# Reshaping an antibody on the helices of a UXT-like protein

We start with an antibody Fv, made of a VH and a VL chain, that sits against a helical surface of the UXT-like protein from Spirurina.

The target: MNRSPDECEKYRRFVSERLEVDLADVMKRLNAIVEEIRDYEVLQLAISKIKAAGVKESLETQVNIGRDIFCEAVIAKSDRVIVKLCADIFAELTLDRAEVFIEQRIKLLNLRACLLEKEAHSIRARIHLVLSSLEQLTALH

The starting design: VH: QVQLVQSGAEVKKPGSSVKVSCKASGYTFTRLVINWVRQAPGQGLEWIGQIYAGSGNTNYNAKFQGRVTITVDKSTTTAYMELSSLRSEDTAVYFCAGENEYYSGGGFDYWGQGTTVTVSS VL: DIQMTQSPSSLSASVGDRVTITCKASQDIRSKLAWYQQKPGKAPKFLIYYARRRAWGVPDRFSGSGSGTDFTLTISSLQPEDFATYFCQQNYDTPYTFGQGTKLEIK

This is the structural model for those sequences.
Amino acid sequence: MNRSPDECEKYRRFVSERLEVDLADVMKRLNAIVEEIRDYEVLQLAISKIKAAGVKESLETQVNIGRDIFCEAVIAKSDRVIVKLCADIFAELTLDRAEVFIEQRIKLLNLRACLLEKEAHSIRARIHLVLSSLEQLTALH
Amino acid sequence: QVQLVQSGAEVKKPGSSVKVSCKASGYTFTRLVINWVRQAPGQGLEWIGQIYAGSGNTNYNAKFQGRVTITVDKSTTTAYMELSSLRSEDTAVYFCAGENEYYSGGGFDYWGQGTTVTVSS
Amino acid sequence: DIQMTQSPSSLSASVGDRVTITCKASQDIRSKLAWYQQKPGKAPKFLIYYARRRAWGVPDRFSGSGSGTDFTLTISSLQPEDFATYFCQQNYDTPYTFGQGTKLEIK
Repeated sequence: MNRSPDECEKYRRFVSERLEVDLADVMKRLNAIVEEIRDYEVLQLAISKIKAAGVKESLETQVNIGRDIFCEAVIAKSDRVIVKLCADIFAELTLDRAEVFIEQRIKLLNLRACLLEKEAHSIRARIHLVLSSLEQLTALH
Repeated sequence: QVQLVQSGAEVKKPGSSVKVSCKASGYTFTRLVINWVRQAPGQGLEWIGQIYAGSGNTNYNAKFQGRVTITVDKSTTTAYMELSSLRSEDTAVYFCAGENEYYSGGGFDYWGQGTTVTVSS
Repeated sequence: DIQMTQSPSSLSASVGDRVTITCKASQDIRSKLAWYQQKPGKAPKFLIYYARRRAWGVPDRFSGSGSGTDFTLTISSLQPEDFATYFCQQNYDTPYTFGQGTKLEIK
């Protein structure tokens, strides 16, 4: 009901030192996920373009630079991509396996983004509640 | 949430300057980025510049470079935008808009009510 | 500077309609795009961030899509309170720039 000025200051510090800090961390993580999804979507589009044009362009390109395209070994070079699994780990995949991996990864990242958004909204609601309660208490003094 | 309250309307003569204030509350001021945006009558929105309230670092639209100064007063949690050498074309509503510095690439979350600046002889 | 081009410049629709507004950037801005709603005499209201994410308190009928250079704001079932002007904004690089706006009018 009524709280001393010292108690009000403790709640203001809780908002600034805990809740705002937690919100900033959640939003920083959300921004990183949004950028990661964007990178996968760019790669997804690139793979789609390679598959749509790969047979024709691969044959023409490798005829122009020698016999690599006419040899079976070059098929592996034109039909593989390197995909980031995490910060320091990469994998070489076929185009079809890369598409499946990227699709699954985007779904997982979207779920994580949704959870972070819910967490951010919860923290914002708590900040609002605490600050609104303090305004009511200080108005009574 | 974050509230931005701006100073009142101003009527100015050509060649003078105007200083608009923007008082922030509801969030730690030094964690905000304050942007200034104007809207001429019947026109769209034009970004003027920004200030990082914590560091004092500024970025200005080159269109306004040399005429605009954006500052903060941390003790009053207030940002200021001063525009000099006013012309009739500077007649507009001037908004301050805030974003969190960790969230600065997402857009302008919070907007002041706007300050009408009229430049006429 | 990055140019932002909205279309259409104005649009008439009825309550309950699905409305789509587009925004094109002059270069790749990744997902650094926001949408705002502005009613006459008021400040813009934050609707969408990171191209696709709804801001706090924004109704489910608003959605954003796109990345790179082509972006879309969709209102799935138009309500009377949605009558306003809508702006896109890139926040990829300074100077931050806005689309010219789309005025949405109720038939």

All structures and outcomes here come from computation and interface scoring, with no experiment behind them. Numbering runs sequentially along each chain. Binder residues always carry VH or VL, and bare ones belong to the target.

VH holds one end of the site. VH Y27, T28 and R31 gather around target E20, while VH Y102 and Y103 rest on A24 and M27. Further along, VL Y49 lies against L30, and VL Y50 against N31 and V34. Salt bridges link VL D28 to R38, VL R30 to E35, VL R52 to E41 and VL R53 to E117, and VL W56 leans on H121.

## 1. VL S31H

Our first swap puts histidine in place of a CDR-L1 serine that only grazes target V34 and R38. The result is more likely to bind, by the model, and becomes the best design so far.

The histidine hydrogen-bonds to N31 and lies against V34 and E35. Its ring probably fills space that serine leaves open while still offering a polar partner. Elsewhere, VL W56 spreads onto R124, A125 and H128.

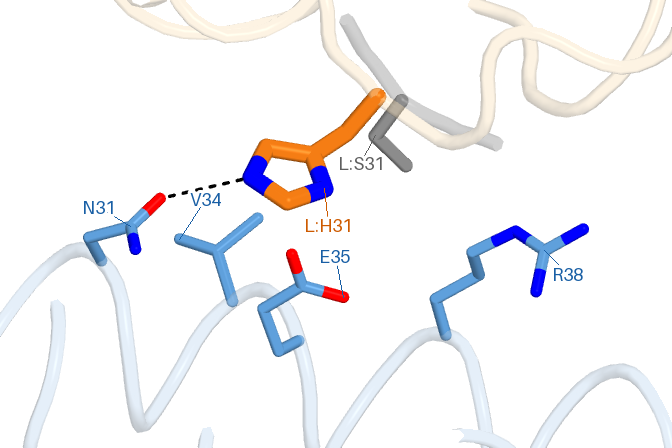
VL S31H beside target N31, V34, E35 and R38, with the old side chain gray, the new one orange and target residues blue. In every panel, a dashed line is a polar contact in that particular model; the text counts only contacts that most of the models share.

## 2. VL W56T

That CDR-L2 tryptophan now covers target H121, R124, A125 and H128. Swapping it for threonine is predicted to be deleterious, so tryptophan stays.

Threonine reaches only H121. A short side chain presumably cannot span successive helical turns as the broad indole does.

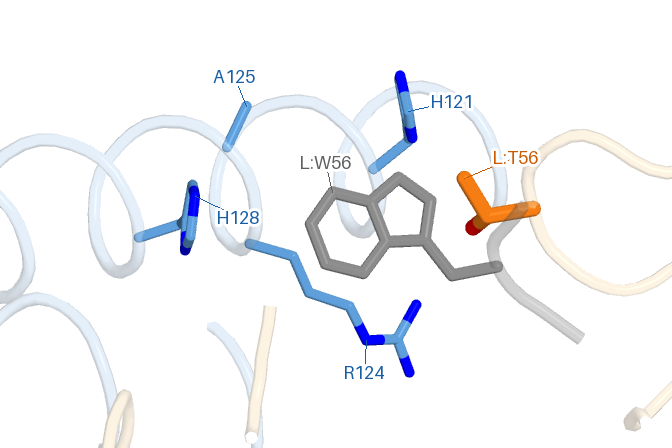
VL W56T with target H121, R124, A125 and H128.

## 3. VL H31I

We return to the histidine touching target N31, V34 and E35, and try isoleucine. This design is far inferior by the score, and we keep histidine.

Isoleucine contacts V34, E35 and R38 but cannot hydrogen-bond to N31, and VL W56 loses its extended footprint. Histidine has beaten both a small polar residue and a hydrophobic one, which suggests that reach and hydrogen bonding matter together.

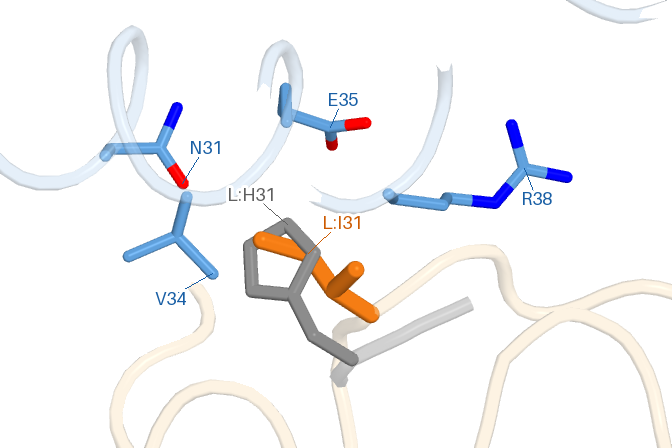
VL H31I among target N31, V34, E35 and R38.

## 4. VL R52H

Here histidine replaces the arginine that forms a salt bridge with target E41. The design is less likely to bind, by the model, and is set aside.

Histidine hardly reaches E41, and VL W56 slips off A125 and H128. The likely trouble is that a shorter, mostly uncharged side chain cannot make arginine's long polar contacts.

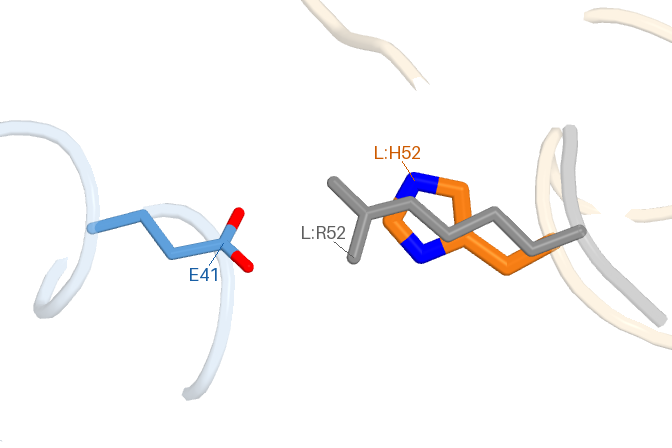
VL R52H near target E41.

## 5. VL R53F

The neighboring arginine lies along target E117 and forms a salt bridge with it. We swap it for phenylalanine. The change is predicted to be beneficial, and we carry it forward.

The ring settles among L30, V34, A113 and E117. Covering this largely nonpolar patch between helices is apparently worth more than the ion pair. The surroundings adjust too: VL R52 hydrogen-bonds to N110, the VL R54 backbone to H121, and VL S67 to R38.

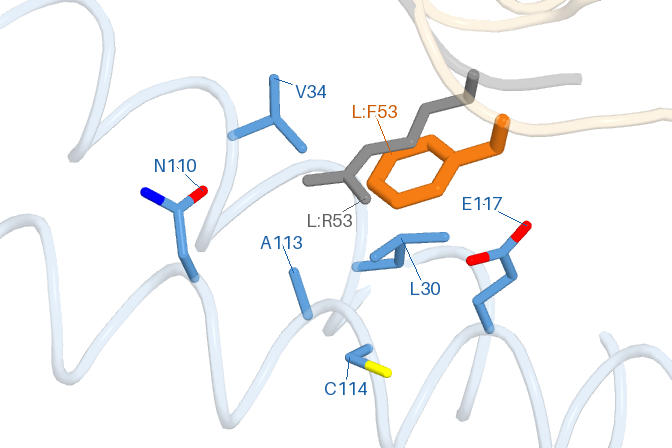
VL R53F with target L30, V34, N110, A113, C114 and E117.

## 6. VL A55P

This alanine just brushes target H121. Proline in its place is predicted to be neutral, and we retain alanine.

The contact remains marginal. The loop seems to accept a more rigid residue without gaining anything from it.

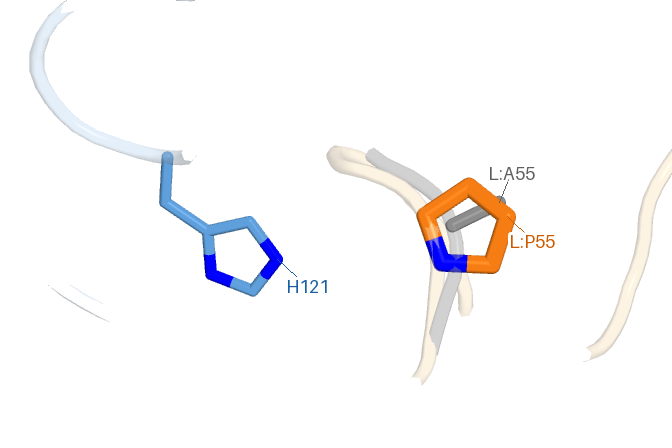
VL A55P next to target H121.

## 7. VH Y27I and VL F53R

Now two swaps come together. VH Y27, which rests on target E20, becomes isoleucine, and VL F53, on the patch around L30 and V34, reverts to arginine. The design is much less likely to bind, by the model, so neither swap is kept.

Isoleucine leaves E20 and only skims L131. Arginine restores the E117 salt bridge but gives up L30, V34 and A113. Design 5 suggests that the reversion explains some of the loss, but we cannot separate out the cost of the VH swap.

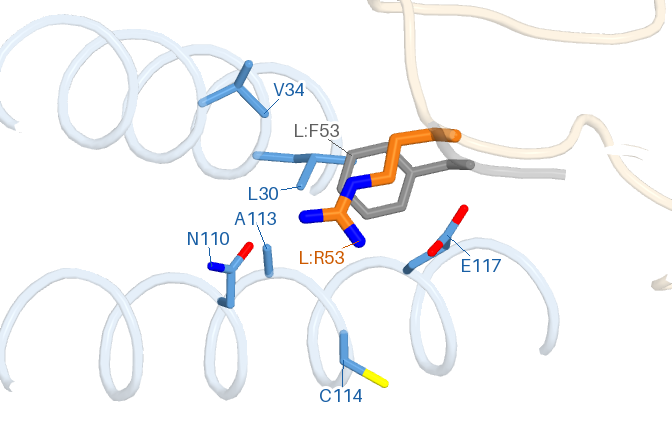
VL F53R with target L30, V34, N110, A113, C114 and E117.

## 8. VL Y49E

This framework tyrosine lies against target M27 and L30, and we make it a glutamate. The swap is predicted to be strongly deleterious and is dropped.

Glutamate forms a salt bridge with R124 but abandons both hydrophobic partners, and VH T28 loses its hydrogen bonds to E20. A charge is probably costly beside this nonpolar surface, even when it finds a partner.

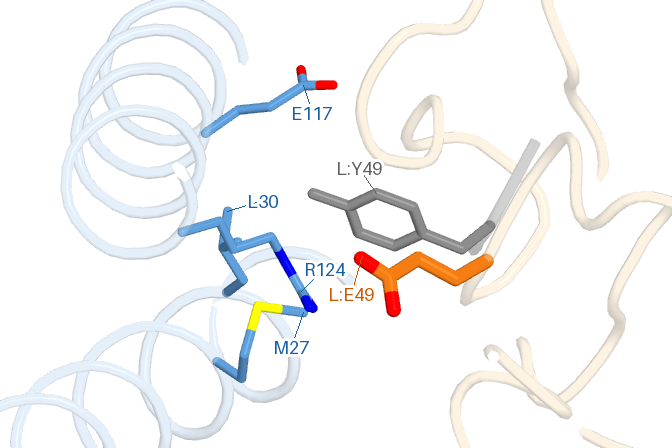
VL Y49E with target M27, L30, E117 and R124.

## 9. VH G26A

In CDR-H1, a glycine in faint contact with target E20 and L131 becomes alanine. The score is essentially unchanged, and glycine stays.

Alanine finds no lasting contact. VH Y27 gains a hydrogen bond to E20 as the VH T28 backbone loses one, which may amount to an even trade.

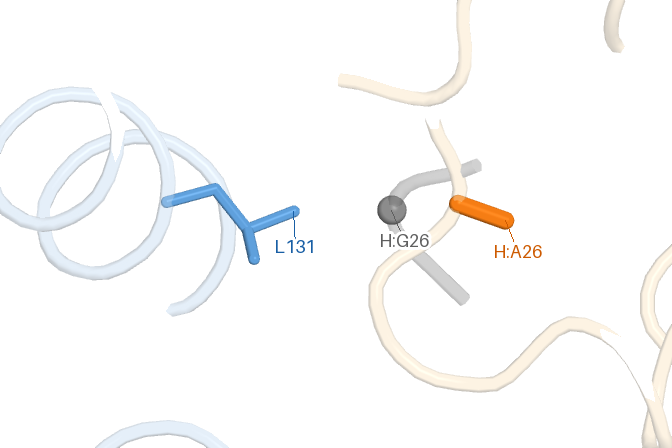
VH G26A near target L131.

## 10. VL Y50K

We swap the tyrosine resting on target N31 for lysine. This design is about as likely to bind, by the model, and is not adopted.

Lysine keeps the contact and adds a hydrogen bond to N31, while VH T28 loses its hydrogen bonds to E20. Either a ring or a long chain with a polar tip seems adequate here.

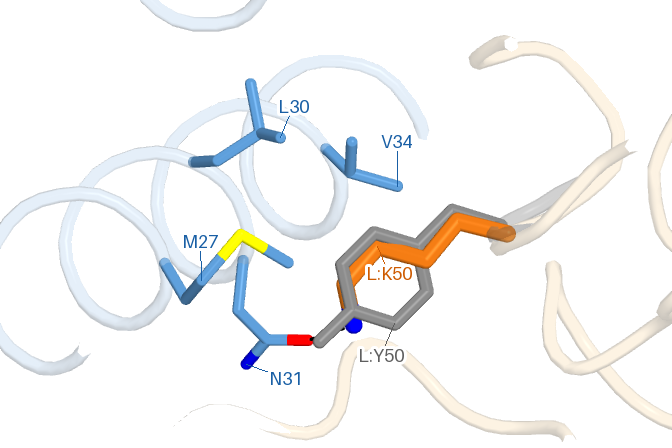
VL Y50K with target M27, L30, N31 and V34.

## 11. VH T28Y and VL R30Y

Tyrosines replace VH T28, which hydrogen-bonds to target E20, and VL R30, which forms salt bridges with E35 and D39. The pair is predicted to be neutral, and we keep the original residues.

VH Y28 shifts to S16, and VH R31 loses its salt bridge with E20. VL Y30 lies across E35, R38, G66 and R67, hydrogen-bonding to D39 and the R67 backbone. New surface contact may offset the lost polar links, though neither swap is tested alone.

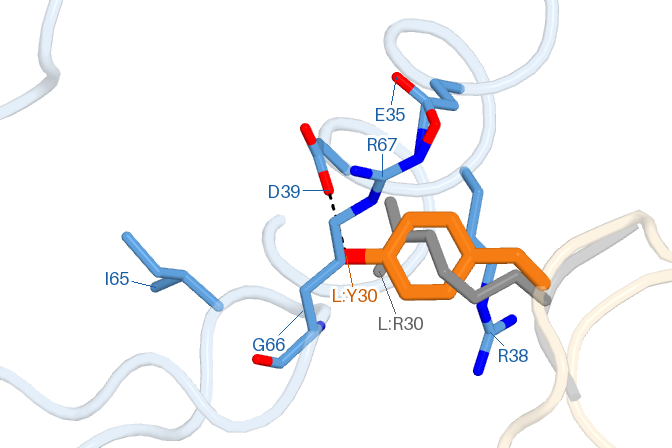
VL R30Y with target E35, R38, D39, I65, G66 and R67.

## 12. VL Y49L and VL F53W

VL Y49 touches target M27 and L30, and VL F53 touches L30, V34, A113 and E117. We change them to leucine and tryptophan, respectively. The design is far inferior by the score and is discarded.

The model cannot place this antibody with confidence, so there are no contacts to interpret. Tryptophan might crowd the patch, or leucine might fit poorly, but we cannot tell which swap is responsible.

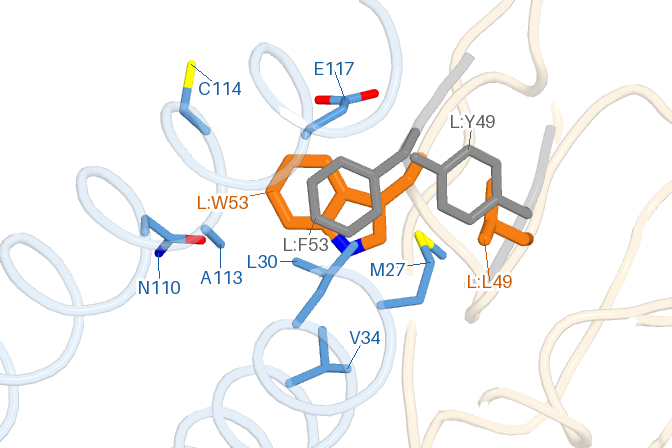
VL Y49L and VL F53W with target M27, L30, V34, N110, A113, C114 and E117.

## 13. VH Y103L

This CDR-H3 tyrosine covers target L23, A24 and M27. Leucine there is predicted to be neutral, so the best design so far stands.

Leucine makes only glancing contact with M27, but VH Y102 takes up L23 and M27. The neighboring ring plausibly compensates, keeping the hydrophobic surface covered.

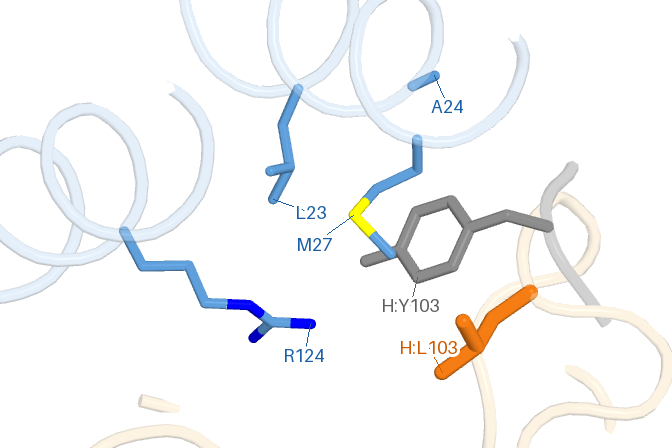
VH Y103L with target L23, A24, M27 and R124.

## 14. VL Y92Q

In CDR-L3, we put glutamine in place of a tyrosine with no consistent target contact. The score hardly moves, and tyrosine remains.

Glutamine does not engage the target either, so the position probably lies outside the working interface.

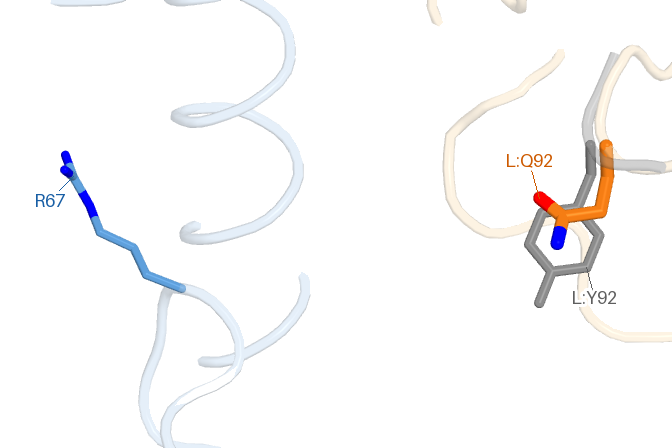
VL Y92Q with target R67.

## 15. VH D109N

This aspartate forms a salt bridge with target R124, and asparagine removes its charge. The design is neither more nor less likely to bind, by the model, and we keep aspartate.

Asparagine retains only a slight contact with R124, while VL K32 gains a salt bridge with E35. Either the original ion pair contributes little or the new one makes up for it.

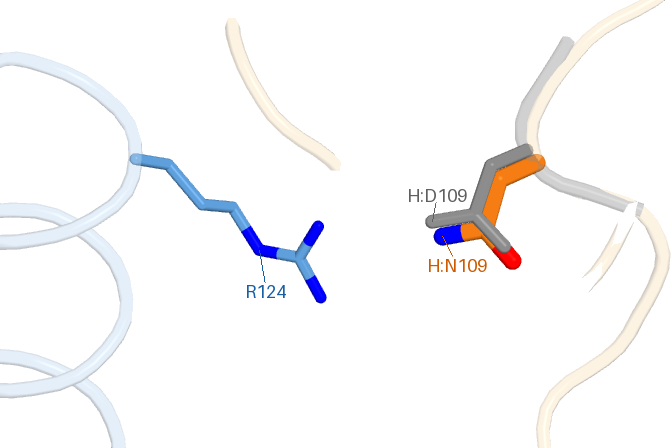
VH D109N beside target R124.

## 16. VL Y49M

We revisit the tyrosine on target M27 and L30, this time with methionine. The swap is predicted to be neutral and is not carried forward.

Methionine holds on to M27, though not L30, and VH Y110 gains a hydrogen bond to R124. Set against glutamate, this suggests that nonpolar character matters more here than the ring itself.

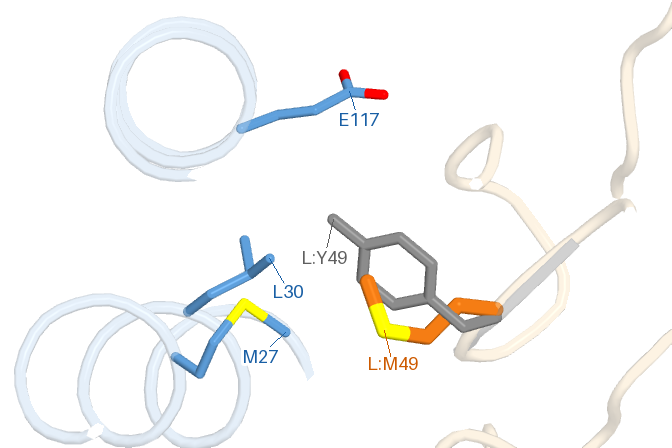
VL Y49M with target M27, L30 and E117.

## 17. VH S104K and VL D28E

VH S104, which makes no stable target contact, becomes lysine. VL D28, which forms a salt bridge with R38, becomes glutamate. This design is superior by the score, and both swaps are kept.

Lysine also stays clear of the target, and glutamate preserves the R38 salt bridge. Nearby, VL R30 rests against E35 and VL K32 forms a salt bridge with it, although some contacts elsewhere are lost. These shifts do not clearly explain the gain, and neither swap can be credited alone.

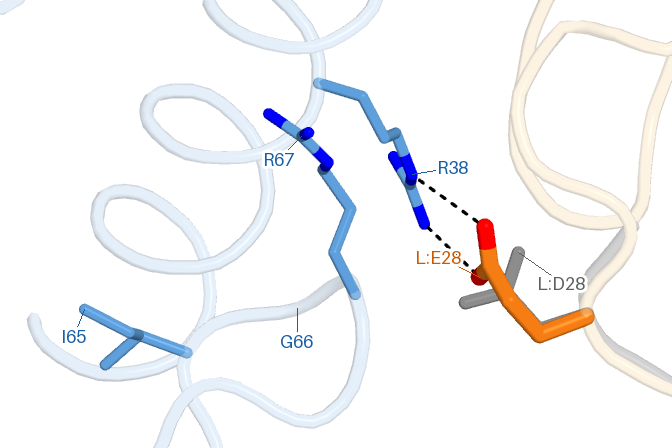
VL D28E with target R38, I65, G66 and R67.

## What this target wants

Design 17 is the best overall, carrying VH S104K and VL D28E, S31H and R53F. It is far more likely to bind than the start, by the model, and its interface is predicted with confidence.

The final design: VH: QVQLVQSGAEVKKPGSSVKVSCKASGYTFTRLVINWVRQAPGQGLEWIGQIYAGSGNTNYNAKFQGRVTITVDKSTTTAYMELSSLRSEDTAVYFCAGENEYYKGGGFDYWGQGTTVTVSS VL: DIQMTQSPSSLSASVGDRVTITCKASQEIRHKLAWYQQKPGKAPKFLIYYARFRAWGVPDRFSGSGSGTDFTLTISSLQPEDFATYFCQQNYDTPYTFGQGTKLEIK

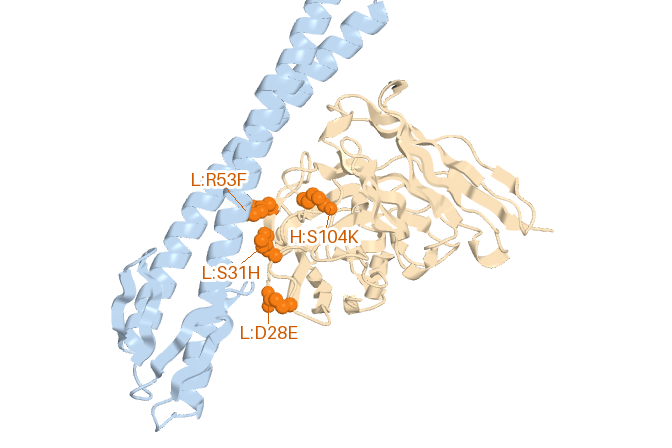
The whole final complex, with the target pale blue, the binder pale orange and side chains that differ from the start as orange spheres.

The predictions place the clearest preferences in VL. They favor phenylalanine at VL 53 over the nonpolar patch at target L30 and V34, and a broad tryptophan at VL 56 along H121 to H128. VL 31 does best with histidine, which both fills space and hydrogen-bonds to N31. VL 52 favors arginine's long polar reach, and VL 49 accepts tyrosine or methionine against M27.

Around these positions, the favored design matches the target's charges, with an acid at VL 28 facing R38 and basic residues at VL 30 and 32 facing E35. VH supplies polar partners for E20 and aromatic cover for L23 to K28, and tolerates several of the swaps tried.

The predictions argue against glutamate at VL 49, isoleucine at VL 31, shortening VL 52 or 56, and combining VL Y49L with VL F53W. Above all, at VL 49 and 53 they favor covering the target's nonpolar surface over trading that cover for a salt bridge.